# A two-helix minibinder on a peptidyl-prolyl isomerase

The starting design was a 63-residue minibinder, two helices joined by a short loop, set against a peptidyl-prolyl cis-trans isomerase from Thermococcaceae.

Target: MKVAKKDVIKLHYIGKIKETGEIFDTTYEDVAKEAGIYNEKGIYGPVPIAVGAGHVIKGLDEALEGLEVGKKYTLEIPPEKAFGKRDPKLIKTFTIGQFRRQGIYPFPGLDVEIETESGKKLKGRVMSVSSGRVRVDFNHPFAGKTAVYEVEILEKIEDPIEKVKALIDLRIPRIDFEKVQIEVGEKDVKIDFGEQTLDPRTLVLGEILLESDLKFLGYETVEFKPTVEDLLKPPEAKIEEEEPEKVEPEIEEKSEEPPEEIAKEVEKAEEIEEANEENTVENETKEE

Starting design: MRRELIQIIIRTTQHMDEELEEFKEEEPEMPRSDRSEFQEELAEAIYEPAQIIRRAKELLESL

Folding the sequences together gives this model.
């Protein structure tokens, strides 16, 4: 049984850096412990992926096509299809004062985070400190390295409902499947998560990623319960006082004045969510 | 007002799409042990923009 693009499979692997022999990742718990990369919060065991969806590095994703279920393979992946080539332009120079103002005394090998003007945080490692200058390398730690994967494809999932469950397990690994109901049509999928105890933010991201994965598999419509819009609303745990203060007509149509500030345009200076959204029919809910 | 709301929706959606694309490029390169924390960071980063989009759409519908 050979694997093709858009197949949903369960994969076991050990990822090594060819040049150093370092194990950087694995799905085997015992290997992670022996390699010193074990994480108690990590999820071990066969990982579900959709082949070609970018759930693994590019070179591995491509190399999985045509492999047989139940066979073990050793795959070499060049840097450009693994963690990228080293880019000399990602080595930046800073003044030592920029670090001292944050209380940081840089030295070679120190890991640092530097916030850009856009608010994005970049992780780097100090290469050198000399003459009041600090050189920081922002390349991926394994940039320029060849990845070697020892892989085994344990299963190719054929049942559409089981494929959806596998992708849920990938994207929301702590889901309680006993509460989940799934309906798969020819071009549509409906997923009811039931009453989960997970952080709504986790479900929002999970649903966004799941929709992308399922569309990659060829579905046109993906519906969730609760919807993303439902998850963005305040919980109804206090429906008896669900802001009764806003139950008055002014809630369903502050027609008199525009909502002040959808969070100041894009900058979300305030958290108006509870104050405003309670009543409005989420006209967008049904089409998303 | 309607035009401003549409622009807010467009710009915020583009911002979220950029965050999601960066996540999709970076997540496969992380060890499995780190992915849970990385996912939590993204979930926090996209939640407020998603709120903005929802509220802007609700307001636009009321016009």
């Amino acid at each position: 049984m050979k694997v093709a693009k858009k197949d949903v499979i369960k994969l076991h692997y050990i990822g090594k850096i060819k040049e150093t022999g370092e194990i950087f990742d694995t799905t085997y718990e015992d290997v992670a412990k022996e390699a010193g990369i074990y994480n108690e919060k990590g999820i071990y065991g066969p990982v579900p992926i959709a082949v070609g969806a970018g759930h693994v590095i590019k070179g591995l994703d491509e190399a999985l096509e045509g492999l047989e279920v139940g066979k073990k393979y050793t795959l070499e992946i060049p840097p450009e299809k693994a963690f990228g080539k080293r880019d000399p332009k990602l080595i930046k120079t800073f003044t030592i004062g920029q670090f001292r103002r944050q209380g940081i005394y840089p030295f070679p090998g120190l890991d640092v985070e530097i916030e850009t003007e856009s608010g994005k945080k970049l992780k780097g490692r100090v290469m050198s400190v000399s003459s009041g200058r600090v050189r920081v390398d922002f390349n991926h730690p394994f940039a320029g390295k060849t990845a070697v994967y020892e892989v085994e494809i344990l299963e190719k999932i054929e049942d559409p409902i089981e494929k959806v469950k596998a992708l849920i397990d990938l994207r929301i690994p702590r889901i309680d499947f006993e509460k989940v109901q799934i309906e798969v049509g020819e071009k549509d999928v409906k997923i009811d998560f039931g009453e989960q105890t997970l952080d709504p933010r986790t479900l929002v991201l999970g649903e966004i990623l799941l929709e992308s994965d399922l569309k990659f598999l060829g579905y046109e419509t993906v519906e969730f319960k609760p919807t993303v819009e439902d998850l963005l609303k305040p919980p109804e745990a206090k429906i008896e006082e669900e802001e009764p203060e806003k139950v008055e007509p002014e809630i369903e149509e502050k027609s008199e004045e525009p909502p002040e500030e959808i969070a100041k345009e894009v900058e979300k200076a305030e958290e108006i969510e509870e104050a405003n959204e309670e009543n409005t029919v989420e006209n967008e809910t049904k089409e998303e | 007002m309607r035009r401003e709301l549409i622009q807010i929706i467009i710009r915020t959606t583009q911002h979220m799409d950029e965050e999601l694309e960066e996540f999709k490029e970076e997540e496969p390169e992380m060890p499995r042990s780190d992915r849970s924390e990385f996912q939590e960071e993204l979930a926090e980063a996209i939640y407020e923009p998603a709120q903005i989009i929802r509220r802007a759409k609700e307001l636009l519908e009321s016009l």

The first helix laid Leu20 and Phe23 against the target's Ile208 and Leu209, and its Glu27 formed a salt bridge with the target's Arg171. The stretch around the loop met the target's Asp25 and Asn39. The second helix ran along the target's Arg201, Leu205 and Leu232.

Every verdict on binding came from a predicted interface: structures and outcomes alike were computed, not measured. Each mutant was compared with the parent sequence, meaning the best design up to that point.

## Across both helices

In terms of binding the target, L5R, R32A and A50Q together presumably made the binder far inferior to the parent sequence. No reliable pose emerged. Leu5 had only grazed the target, but Arg32 had touched its Val47 and made a backbone hydrogen bond to its Asp25, while Ala50 had rested on its Leu232. Lost packing or crowding was plausible, though no single swap could be blamed.

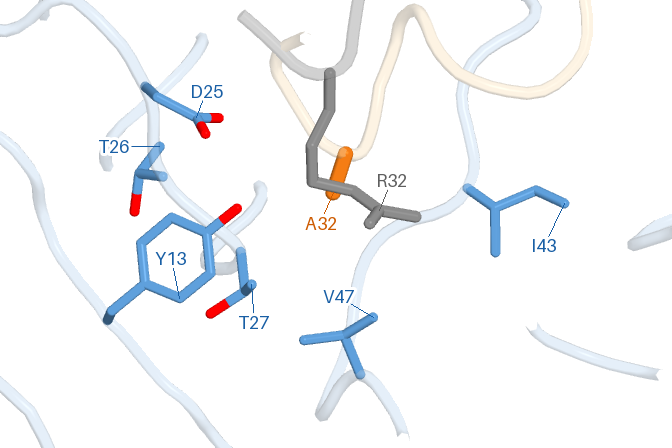
R32A near the target's Asp25 and Val47, with the old side chain gray, the new one orange and target residues blue. Dashes in these pictures mark polar contacts in a single prediction; the text counts only contacts that most of the models share.

At first pass, F23L, E27K and L42V seemed to hurt predicted binding badly. The pose shifted, yet Leu23 still reached the target's Leu209, and Val42 its Leu205. Lys27, however, put a positive charge beside the target's Arg171, where the salt bridge had been. Repulsion was the natural suspect, but this mutant did not isolate it.

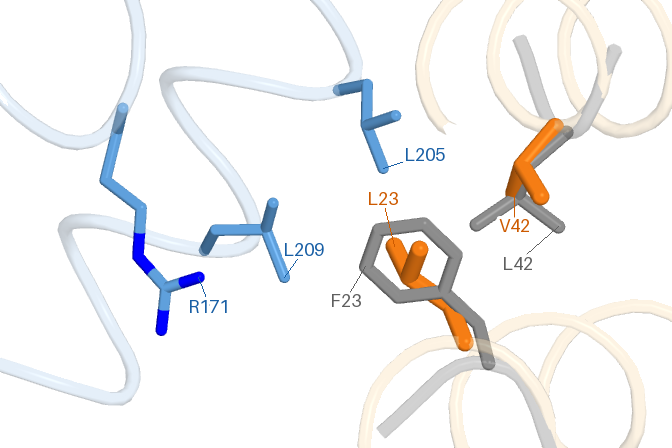
F23L and L42V with the target's Arg171, Leu205 and Leu209.

The mutant combining L20P, S33G and E58D looked like a much worse binder in the prediction, which could not place it with confidence. Leu20 had touched the target's Ile208, Ser33 its Asn39, and Glu58 had sat near its like-charged Glu229. Proline and glycine both tend to destabilize helices, so the fold itself may have suffered.

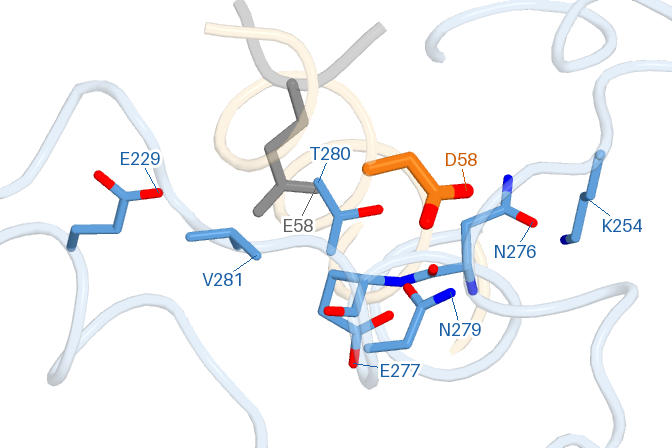
E58D, laid onto the earlier design's pose, near the target's Glu229.

## The loop and its flanking helices

The loop swap M30F presumably left the binder inferior to the parent sequence. Methionine and phenylalanine alike only brushed the target's Asp25. The pose moved, but the contacts did not explain the loss.

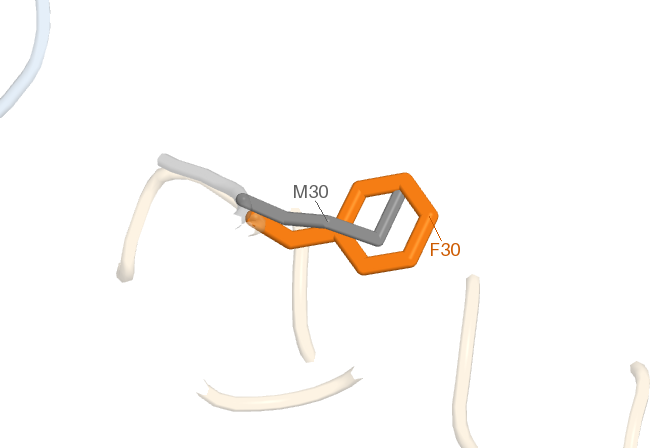
M30F, with no target residue close enough to be drawn.

Y47F, on the second helix, seemed to help predicted binding. Tyrosine had lain against the target's Arg201, Val204 and Leu232 and hydrogen-bonded to the backbone of its Leu231. Phenylalanine gave up that bond, kept the packing and, in a shifted pose, also reached the target's Pro200. This largely nonpolar patch apparently suited a plain ring better. The mutant became the parent sequence.

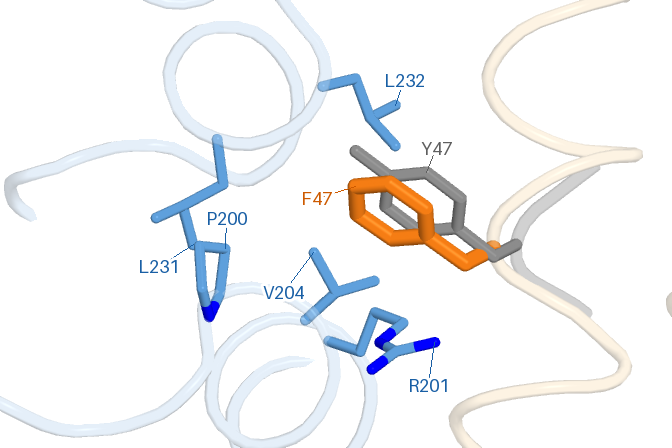
Y47F among the target's Pro200, Arg201, Val204, Leu231 and Leu232.

The E27N mutant looked like a far worse binder in the model, with no trustworthy pose. Asparagine is shorter than glutamate and neutral, so it could not keep the salt bridge to the target's Arg171. Together with the earlier lysine, this suggested that the negative charge mattered.

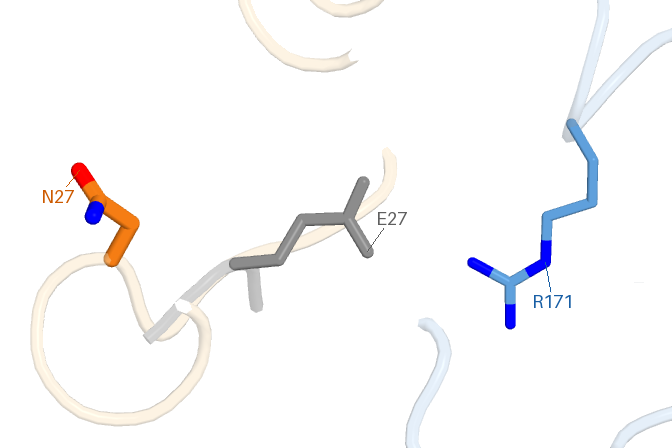
E27N beside the target's Arg171.

For binding, R54Y presumably put the binder on par with the parent sequence. Arginine and tyrosine both lay against the target's Glu229, Leu232 and Lys233, so a long side chain may have counted for more than charge. Arg54 stayed.

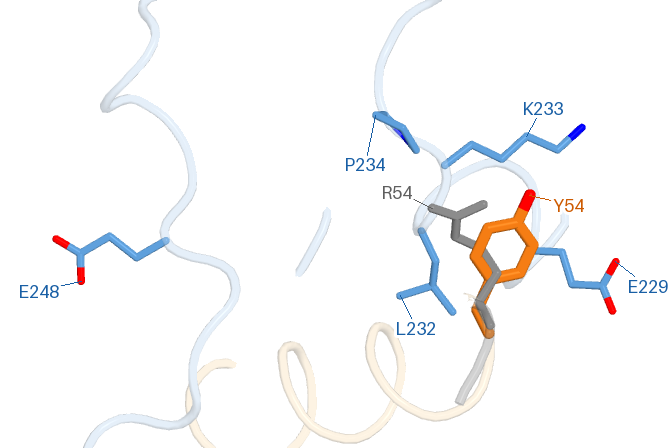
R54Y with the target's Glu229, Leu232 and Lys233.

## The first helix and outlying positions

H15R, K24Y and S36L, made together, seemed to help predicted binding. Position 15 had no lasting target contact before or after. Position 24 traded a hydrogen bond with the target's Ser212 for packing on its Leu209. Ser36 had skimmed the target's Lys41, whereas Leu36 settled on its Ile43.

The pose shifted too. The binder's Glu27 met the target's His55, and Pro28 gained contact with the target's Gly54 and a backbone hydrogen bond to its Ile57, while Glu22 lost its salt bridge to the target's Lys120. Added hydrophobic contact may have driven the gain, but no swap could claim it alone. All three entered the parent sequence.

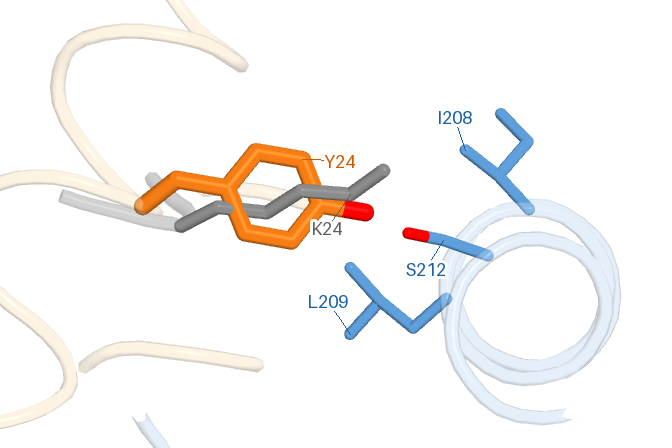
K24Y beside the target's Ile208, Leu209 and Ser212.

The F23W mutant looked like a much poorer binder in the prediction. Phenylalanine had sat on the target's Leu209, but tryptophan lay against its Lys120 instead. The larger ring probably did not fit the original site.

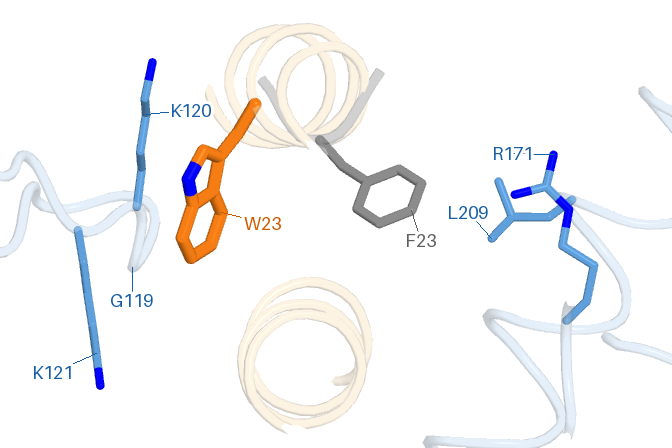
F23W with the target's Lys120 and Leu209.

L59A presumably left binding level with the parent sequence. Leu59, at the binder's tail, had touched the target's Pro259 in the starting design but by now had no steady partner. Neither did alanine, and although the pose moved, the swap was not kept.

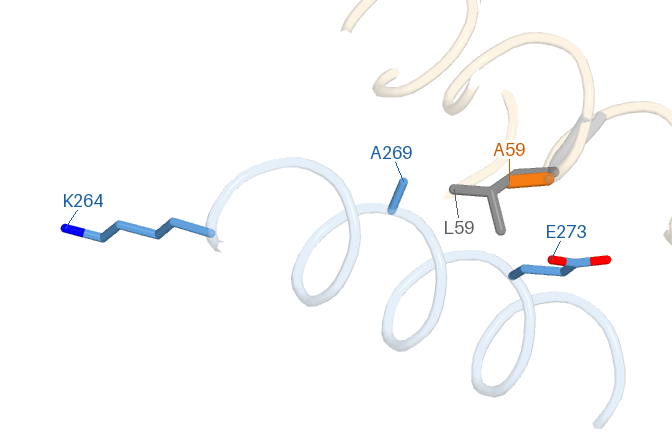
L59A near the target's Lys264, Ala269 and Glu273.

E25K seemed neutral for predicted binding. Neither side chain held a target contact, which probably made the charge reversal tolerable. Elsewhere, the binder's Glu22 regained its bridge to the target's Lys120, and Arg32 lost touch with the target's Tyr13. Glu25 remained.

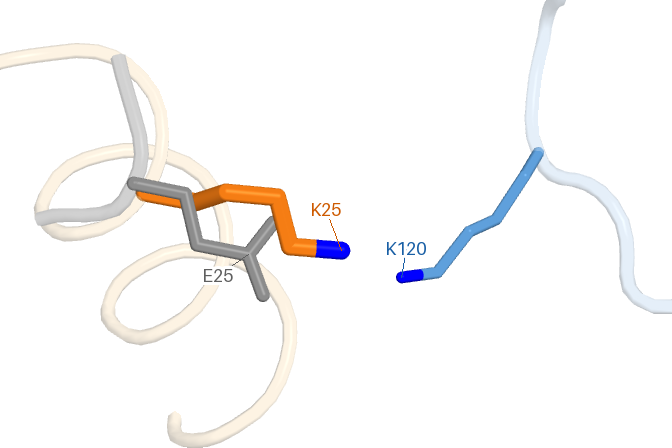
E25K near the target's Lys120.

The I8K mutant looked like a far weaker binder in the model, which found no convincing pose. Ile8 had made no steady contact with the target, so the interface offered no explanation. Perhaps it helped hold the binder's helices together, a job poorly suited to charged lysine.

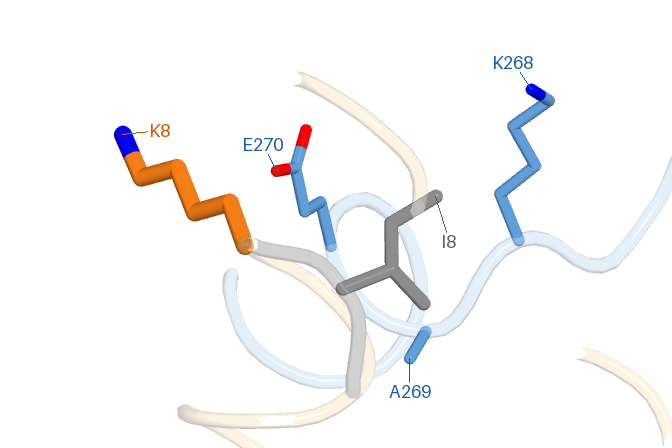
I8K, laid onto the earlier design's pose, near the target's Lys268, Ala269 and Glu270.

## Around the target's Asp25, Ile43 and Leu209

S33A presumably made the binder a match for the parent sequence. The hydrogen bond to the target's Asn39 came from the binder's backbone, so alanine kept it, and also touched the target's Tyr44. As the pose shifted, the binder gained contacts at Asp34, Leu36 and Gln39 and lost others at Pro31 and Arg32, perhaps an even trade. Ser33 was retained.

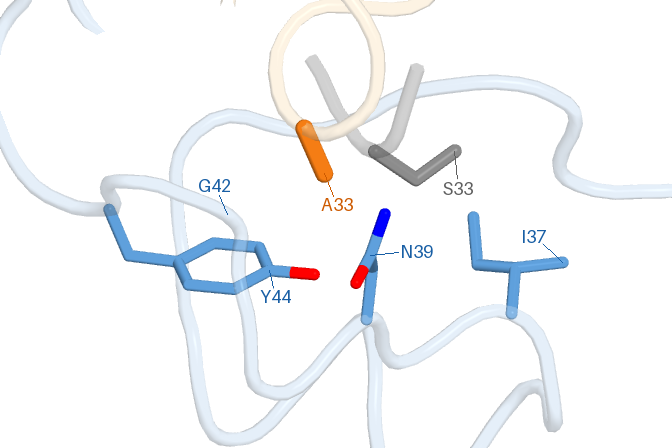
S33A with the target's Asn39 and Tyr44.

P31I appeared to make little difference to predicted binding. Isoleucine leaned on the target's Asp25 as proline had, suggesting that the loop did not need proline's rigidity. The binder's Pro28 and Arg32 slipped off the target's Val56 and Tyr13, respectively, and the swap was dropped.

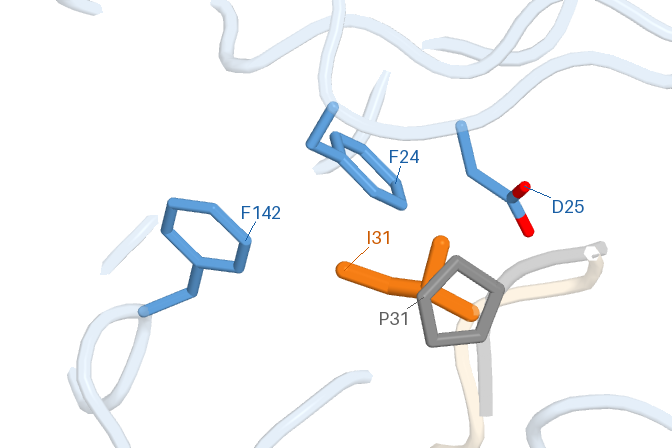
P31I beside the target's Phe24, Asp25 and Phe142.

The F23R mutant looked like a much worse binder in the prediction. Arginine abandoned the target's Leu209 and hardly reached its Lys120. In the shifted pose, the binder's Leu20 left the target's Ile208, and Glu27 and Pro28 lost packing too, despite new contacts from Tyr24 and Leu36. As with tryptophan, leaving the hydrophobic site was the likely cost.

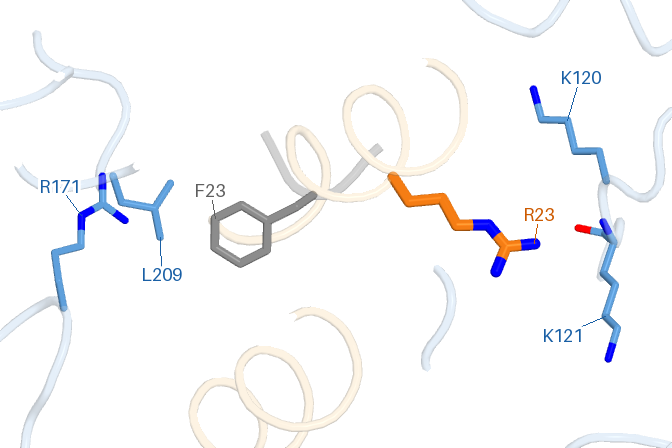
F23R with the target's Lys120, Arg171 and Leu209.

L36I presumably left the binder equal to the parent sequence. Both isomers rested on the target's Ile43, so the position of the branch seemed unimportant. Leu36 stayed.

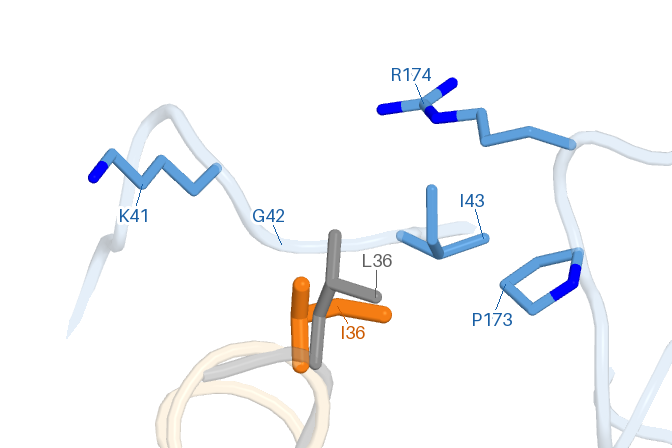
L36I with the target's Ile43.

## What this target wants from a binder

The best design carried H15R, K24Y, S36L and Y47F. Its modelled interface was confident, and it was predicted to bind far better than the starting design.

Final design: MRRELIQIIIRTTQRMDEELEEFYEEEPEMPRSDRLEFQEELAEAIFEPAQIIRRAKELLESL

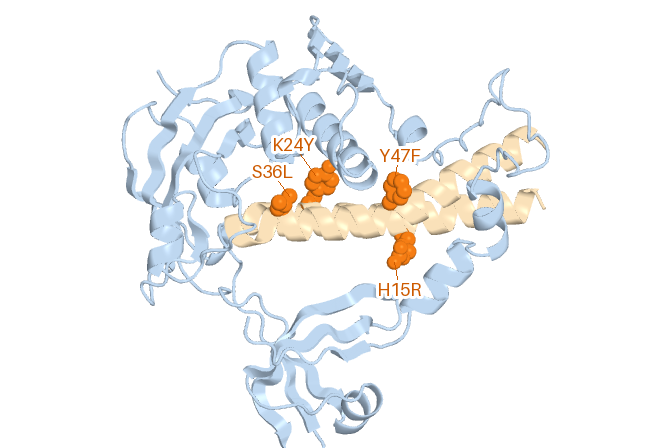
The whole final complex, with the target pale blue, the binder pale orange and side chains that differ from the start as orange spheres.

The predictions favored hydrophobic coverage of the target's helical surface. On the binder, that meant Phe23 on the target's Leu209 and Phe47, in preference to tyrosine, among the target's Pro200, Arg201, Val204 and Leu232. The binder's Leu20, Leu42, Ala43, Ile46 and Ala50 completed that face, though none was tested alone. Tyr24 and Leu36 added packing but arrived as part of a group, and isoleucine served equally at 36.

The clearest polar preference was for an acidic side chain at binder position 27, facing the target's Arg171. Nearby, the binder's Pro28, Arg32 and Ser33 made hydrogen bonds through their backbones. Binder positions 25, 31, 33, 54 and 59 each tolerated the swap tried.

The predictions argued against tryptophan or arginine at binder position 23, losing the charge at 27, phenylalanine at 30 and lysine at 8. Less directly, they also cautioned against putting proline or glycine into the helices.